Interviewer: The target is a YbjN domain-containing protein from Pseudovibrio: MLKKLALLVAMVTGFTSAAIANEINANQPESVAKALQDLGYQARMDTDAEGDPVIHSSVSGDRFNIRFYLCEDGEDCEGLQFRAGWDLDDGFDMERINKWNLERLVGKAYLDPESDPFLEMYVTTKGGLNEANFADVVDWWRVVMGEFMVYIQQEGA

The starting design is an 89-residue minibinder: KEEEIKEIYKKYPDKNTKKAQKKFAEKNPELYKEMKELLEEKYGEDLDNVDVIGPSYEEFKEILKDVDIKDIDPAELYFYAVYQKLKNN

A model of the two together, with the target as the first chain:
């Protein structure tokens, strides 16, 4: 009993006493929001319908969000998913989605049940991200989201 | 009702709703004009540049709790909730 309590206290004090300056981690959603703001993006903290953190933002005039994944009751999340979707007049073509996925390193695309396209990029933060690492992640998202926005507006022939 | 509200909400915060926004503006030109004015007043941007303005799920539920949502276009309900948040903040 006392050995287990001593371990719990040591783990808690060690975890809480660690200086995590400039570390960006999904288990600290405010660190993600602040880092995003420091890069010049809007970062509005919210809670999704399942009780998990979400950050709302935008780039190039269109919205995206950062969803938090692998959480325990809305806390201690391990990873992030950048996500954006678009409502299109006639939906989008599945063969063009497949072509996008075959030709791209980053940015998984899919169609929802209304045939509207979505783009996602998952990033683990296990072990913590530094500022330069996070900035590169966000820049990858900015580029791929911008390219996808153009791609979905093009006529498929 | 609460399940219907949840399903409506899941559709719109994840999508850029330019088609739905255009339809809302055509049907509700005075409300849409007021929404743009409130966005510019509060955030210094027009509606096209402030895509993250919208209610949380809890706000969405609260705004719609006394609204009869039957036979109303889900997109109209979402933009009504955006308007209510803008007006009351």
């Amino acid at each position: 009993m006392l050995k287990k309590l001593a371990l719990l206290v040591a783990m808690v004090t060690g975890f809480t006493s660690a200086a995590i300056a400039n570390e960006i981690n999904a288990n600290q959603p405010e660190s993600v929001a602040k880092a995003l703001q420091d890069l010049g993006y809007q970062a509005r903290m919210d809670t999704d319908a399942e009780g998990d953190p979400v950050i709302h933002s935008s780039v190039s005039g269109d919205r995206f969000n950062i969803r938090f994944y692998l959480c325990e009751d809305g806390e201690d999340c391990e990873g992030l998913q950048f996500r954006a979707g678009w409502d299109l007049d006639d939906g989008f073509d599945m063969e063009r989605i497949n072509k996008w996925n075959l030709e791209r390193l980053v940015g998984k695309a899919y169609l929802d049940p209304e045939s509207d396209p979505f783009l996602e990029m998952y990033v683990t933060t296990k072990g913590g991200l530094n500022e330069a690492n996070f900035a590169d992640v966000v820049d990858w998202w900015r580029v791929v989201m911008g390219e996808f926005m153009v791609y979905i507006q093009q006529e498929g022939a | 009702k609460e399940e219907e509200i949840k399903e409506i909400y899941k559709k719109y915060p994840d999508k850029n709703t330019k088609k739905a926004q255009k339809k809302f503006a055509e049907k509700n030109p005075e409300l849409y004009k007021e929404m743009k004015e409130l966005l510019e007043e509060k955030y210094g941007e027009d509606l096209d540049n402030v895509d993250v303005i919208g209610p949380s799920y809890e706000e969405f539920k609260e705004i719609l709790k006394d609204v009869d949502i039957k036979d109303i276009d889900p997109a109209e309900l979402y933009f009504y909730a955006v308007y209510q948040k803008l007006k009351n903040n």

How does it sit?

Designer: Binder loop residues Asp14, Lys15 and Asn16 lie along the target strand carrying Gly85. Asp14 pairs with target Arg67 and Arg83, and Lys15 with target Asp112, Glu114 and Asp116. Lysines in the binder's first helix reach target Glu50 and Glu114. All structures and outcomes here are computed, not measured.

Interviewer: With the best design so far as the template, what does lysine 19 to glutamate do?

Designer: It is predicted to diminish binding, and the mutant has no reliable pose. Lys19, in the second helix, rests against target Asp87, Leu88 and Asp89, whose acidic groups may repel glutamate.

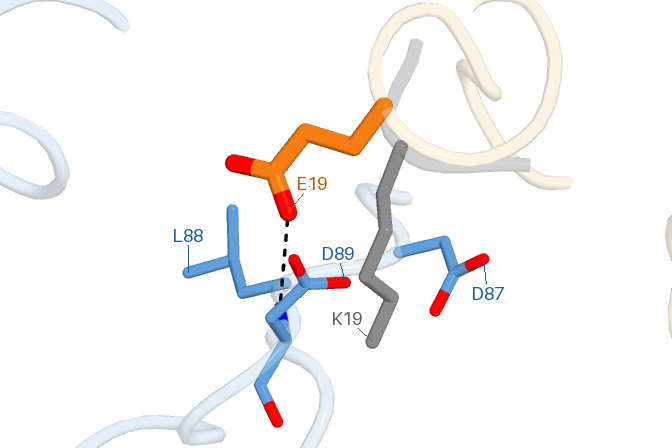
Lysine 19 to glutamate beside target Asp87, Leu88 and Asp89, with the old side chain gray, the new one orange and target residues blue. Throughout, dashed lines are the polar contacts of just the one model drawn; the text counts only contacts that most of the models share.

Interviewer: And aspartate 48 to alanine?

Designer: That is predicted to be tolerated, without displacing the template. Either residue at this loop position only grazes target Gly61.

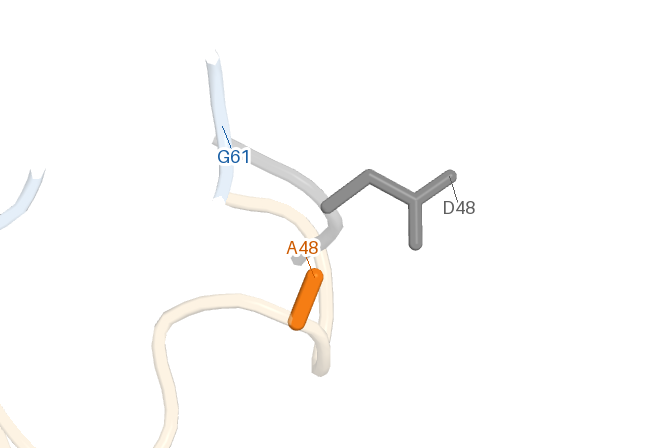
Aspartate 48 to alanine near target Gly61.

Interviewer: What about asparagine 16 to histidine, lysine 18 to tyrosine, glutamate 45 to aspartate and serine 56 to aspartate together?

Designer: The mutant ranks worse and cannot be confidently placed. In the template, Asn16 hydrogen-bonds to the target backbone and Lys18 pairs with target Asp62, while loop residues 45 and 56 hardly make contact. The first two substitutions are likelier causes, though neither is isolated.

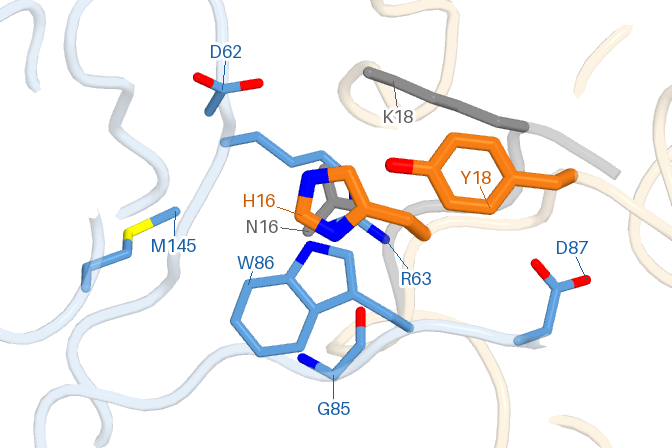
Asparagine 16 to histidine and lysine 18 to tyrosine near target Asp62, Arg63 and Trp86.

Interviewer: Aspartate 14 to glutamine, with lysine 15 to arginine?

Designer: This is a poorer predicted binder, with an uncertain pose. Glutamine lacks the charge that suits target Arg67 and Arg83, and arginine may fit Lys15's acidic site less well. Either could be responsible.

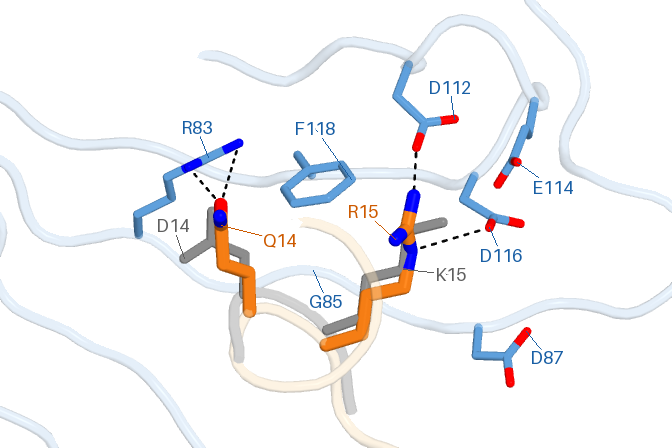
Aspartate 14 to glutamine and lysine 15 to arginine near target Arg83, Asp112, Glu114 and Asp116.

Interviewer: How does aspartate 48 to serine fare?

Designer: It ranks about the same, so the template stays. Serine makes no lasting target contact, and aspartate has little to lose here.

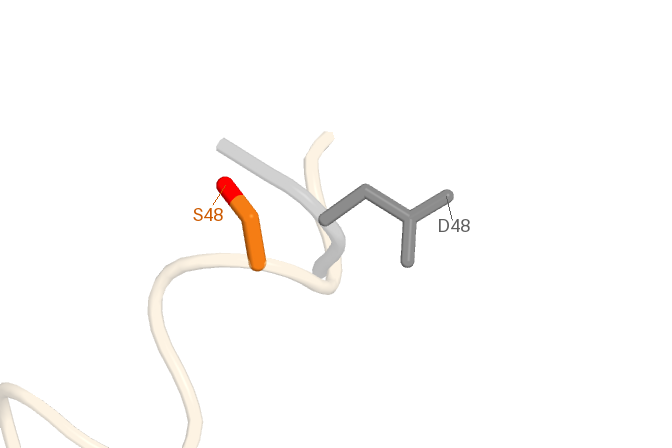
Aspartate 48 to serine, with no target residue close enough to draw.

Interviewer: Proline 13 to threonine?

Designer: It is predicted to improve binding and becomes the template. Proline, ending the first helix, only brushes the target, whereas Thr13 makes a backbone hydrogen bond with target Arg63. Binder Val50 and Asp51 also engage target Gly61, and binder Val52 switches its hydrogen bond from target Arg44 to Arg63. Removing proline's ring may let the backbone settle closer.

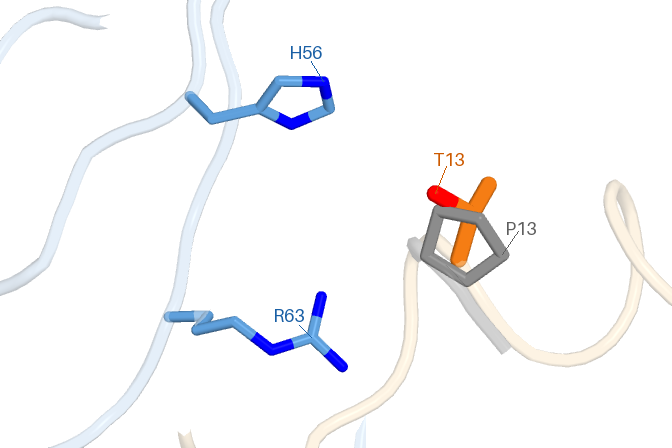
Proline 13 to threonine near target His56 and Arg63.

Interviewer: Now lysine 19 to valine, tyrosine 43 to lysine, asparagine 49 to glutamine and isoleucine 53 to threonine?

Designer: Together they rank better, and all are carried forward. Val19 lies against target Asp87, Leu88 and Asp89, though without lysine's hydrogen bond to Leu88. Loop residue Thr53 keeps only target His56 among isoleucine's partners, and residues 43 and 49 make no stable contact. Binder Tyr9 gains packing against target Ala49. No single substitution can take the credit.

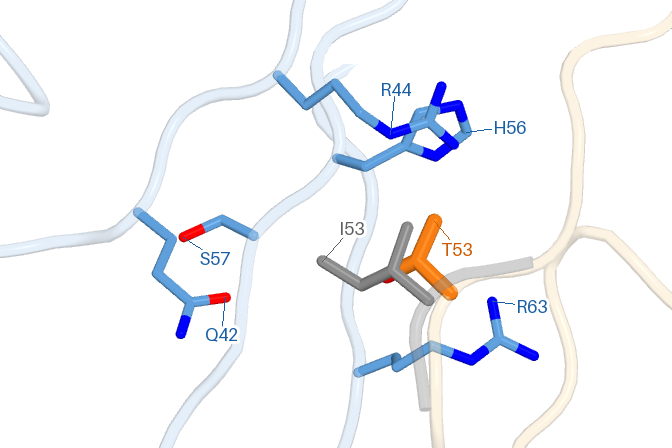
Isoleucine 53 to threonine near target Gln42, His56, Ser57 and Arg63.

Interviewer: What of tyrosine 12 to methionine, asparagine 16 to serine, threonine 17 to histidine and valine 19 to lysine?

Designer: They are predicted to be severely damaging. Met12 loses a backbone hydrogen bond with target Arg63, and the shorter Ser16 gives up packing against target Asp62, Arg63 and Trp86. His17 gains a bond to that arginine and Lys19 one to target Leu88, but these apparently cannot compensate for a loosened loop.

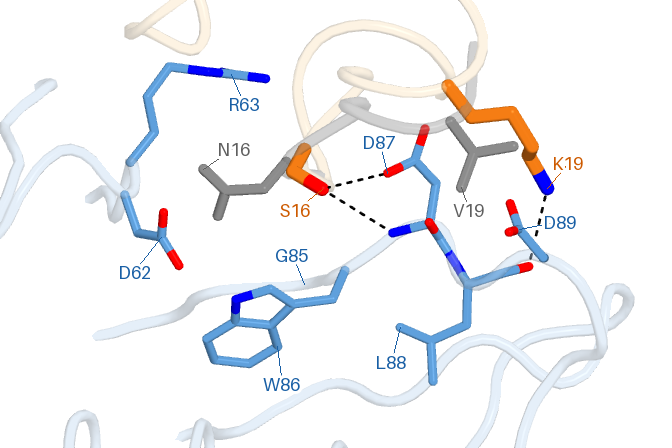
Asparagine 16 to serine and valine 19 to lysine near target Arg63, Trp86, Asp87 and Leu88.

Interviewer: Aspartate 14 to glutamate?

Designer: It is predicted to impair binding. Glutamate keeps the salt bridge to target Arg83 and touches Phe118, but loses target Asn65, Arg67 and Gly85. Since the charge is unchanged, the extra length is probably the problem.

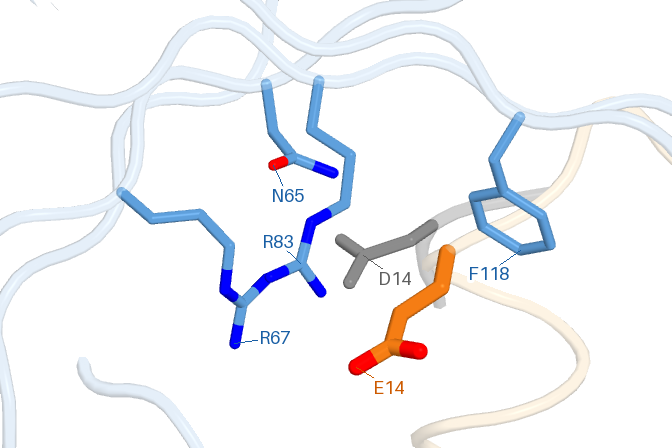
Aspartate 14 to glutamate near target Asn65, Arg67, Arg83 and Phe118.

Interviewer: And aspartate 14 to valine with aspartate 51 to glutamate?

Designer: That mutant ranks far worse, with no dependable pose. Valine cannot form Asp14's salt bridges. Lengthening loop residue Asp51 might also disturb its pairing with target Arg63.

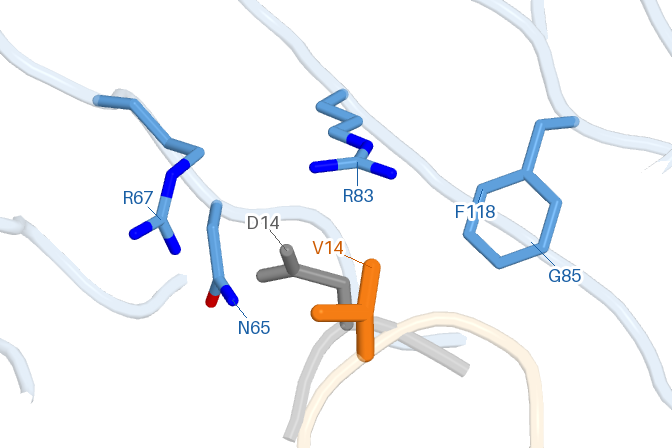
Aspartate 14 to valine, overlaid on the template's pose, near target Asn65, Arg67 and Arg83.

Interviewer: Aspartate 14 to methionine, alone?

Designer: It gives a much poorer predicted binder. Methionine merely skims the target, and aspartate's salt bridges and hydrogen bonds disappear. This site seems to need a side chain both short and acidic.

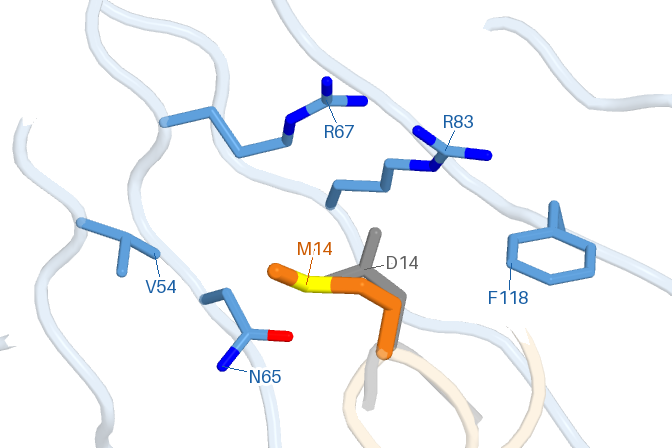
Aspartate 14 to methionine near target Asn65, Arg67, Arg83 and Phe118.

Interviewer: What about threonine 13 to proline, valine 19 to lysine, lysine 43 to tyrosine and threonine 53 to isoleucine?

Designer: Restoring these starting residues is predicted to diminish binding greatly. Binder Tyr9 loses its packing against target Ala49, yet Lys19 and Ile53 add contacts, so the contacts explain the size of the drop poorly. Proline may contribute, since position 13 loses a backbone hydrogen bond with target Asn65.

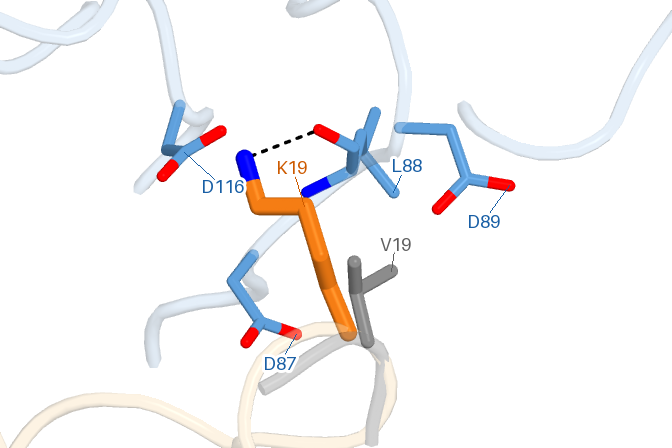
Valine 19 to lysine near target Asp87, Leu88 and Asp89.

Interviewer: Asparagine 16 to tyrosine, lysine 18 to arginine, glycine 54 to glutamine and tyrosine 78 to glutamate?

Designer: The combination ranks much worse, and its placement is unresolved. Tyrosine may be too bulky for Asn16's place against the target backbone. Replacing Gly54, which has a backbone hydrogen bond with target Arg44, could also strain its loop. The effects cannot be separated.

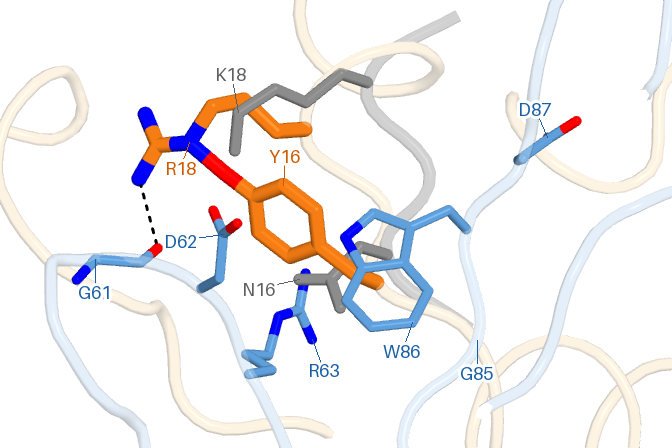
Asparagine 16 to tyrosine and lysine 18 to arginine near target Asp62, Arg63 and Trp86.

Interviewer: Threonine 13 to leucine, with phenylalanine 79 to isoleucine?

Designer: The pair is predicted to boost binding greatly and becomes the template. Leu13 keeps the backbone hydrogen bonds with target Arg63 and Asn65, while position 79, in the fifth helix, makes no lasting contact either way. The contacts therefore leave the gain unexplained. Leucine's preference for helices or better internal packing might contribute.

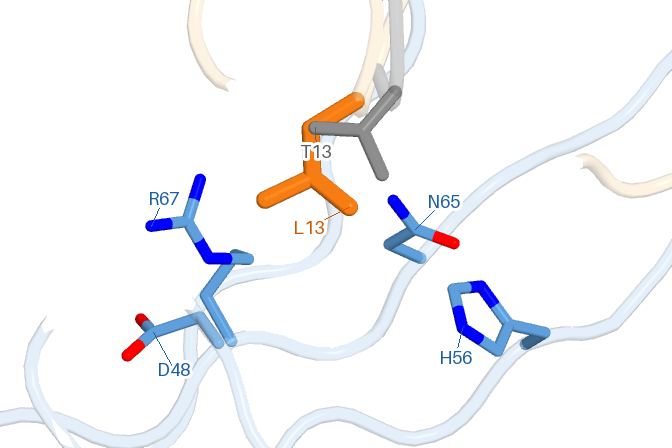
Threonine 13 to leucine near target Asp48, His56, Asn65 and Arg67.

Interviewer: How about lysine 18 to glutamate?

Designer: It ranks worse. This second-helix position keeps its backbone hydrogen bond with target Asp87, but binder Asp51 loses its links to target Gly61 and Arg63. Repulsion from target Asp62 and Asp87 may shift the binder.

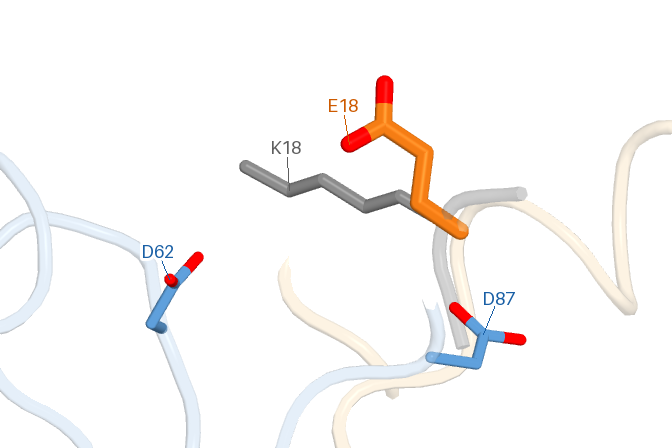
Lysine 18 to glutamate near target Asp62 and Asp87.

Interviewer: Tyrosine 9 to phenylalanine, plus lysine 15 to leucine?

Designer: They are predicted to impair binding. Leu15 retains much of lysine's packing but loses the salt bridges to target Asp112, Glu114 and Asp116. Tyr9 rests on target Asp48 and Ala49, whereas phenylalanine scarcely reaches the alanine. The lost charge is a plausible cause, though both substitutions may matter.

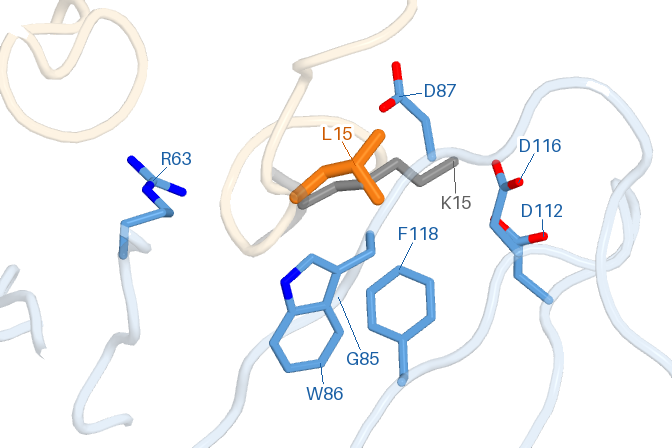
Lysine 15 to leucine near target Trp86, Asp112, Asp116 and Phe118.

Interviewer: Lysine 11 to phenylalanine?

Designer: The mutant is a poorer predicted binder. This first-helix residue still lies against target Glu114 but loses the salt bridge, suggesting that packing alone cannot replace the charge.

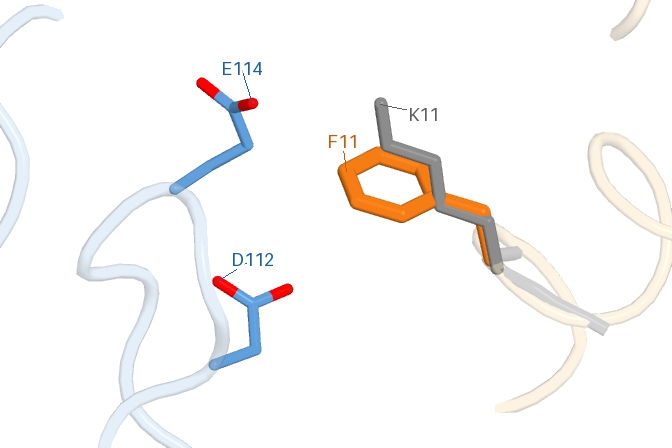
Lysine 11 to phenylalanine near target Asp112 and Glu114.

Interviewer: And tyrosine 9 to arginine with glutamine 49 to glutamate?

Designer: That is predicted to be highly damaging, and no trustworthy pose emerges. Arginine may disrupt the packing that Tyr9's ring provides. Binder Gln49 only grazes target Gly61, but an acid there might be repelled by target Asp62.

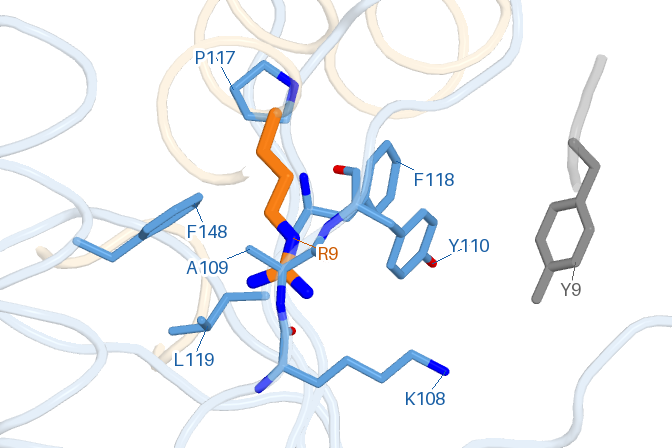
Tyrosine 9 to arginine, overlaid on the template's pose, with target Tyr110, Phe118 and Phe148.

Interviewer: Which design is best overall?

Designer: The template carrying Leu13, Val19, Lys43, Gln49, Thr53 and Ile79. It ranks far better than the start and has a confidently predicted interface.

Its sequence is: KEEEIKEIYKKYLDKNTKVAQKKFAEKNPELYKEMKELLEEKKGEDLDQVDVTGPSYEEFKEILKDVDIKDIDPAELYIYAVYQKLKNN

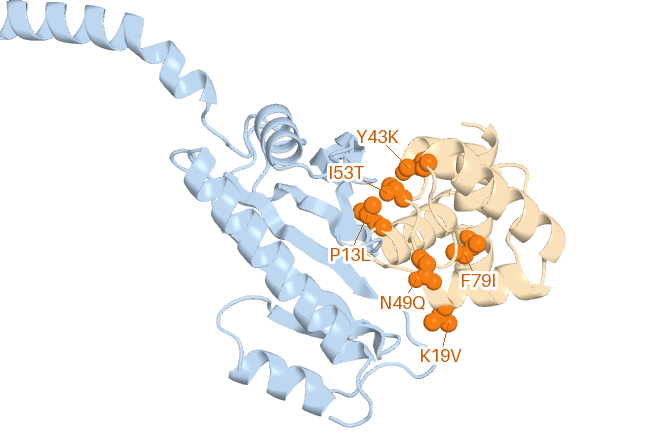
The whole final complex, with the target pale blue, the binder pale orange and side chains that differ from the start as orange spheres.

Interviewer: So what does this target want from a binder?

Designer: The predictions favor a closely fitted polar loop at binder positions 14 to 16. That means a short, acidic aspartate for target Arg67 and Arg83, a lysine for target Asp112, Glu114 and Asp116, and an asparagine to hydrogen-bond with the target backbone.

Around that loop, they favor Lys11 opposite target Glu114, Tyr9 against target Ala49, and threonine or leucine at 13. Leu13, Val19 and Thr53 are supported only in combinations, as are the preferences at 9, 15 and 16. Binder position 48 tolerates alanine or serine.

The predictions argue against proline at 13, longer or uncharged residues at 14, and glutamate at 18 or 19, where the target is already acidic.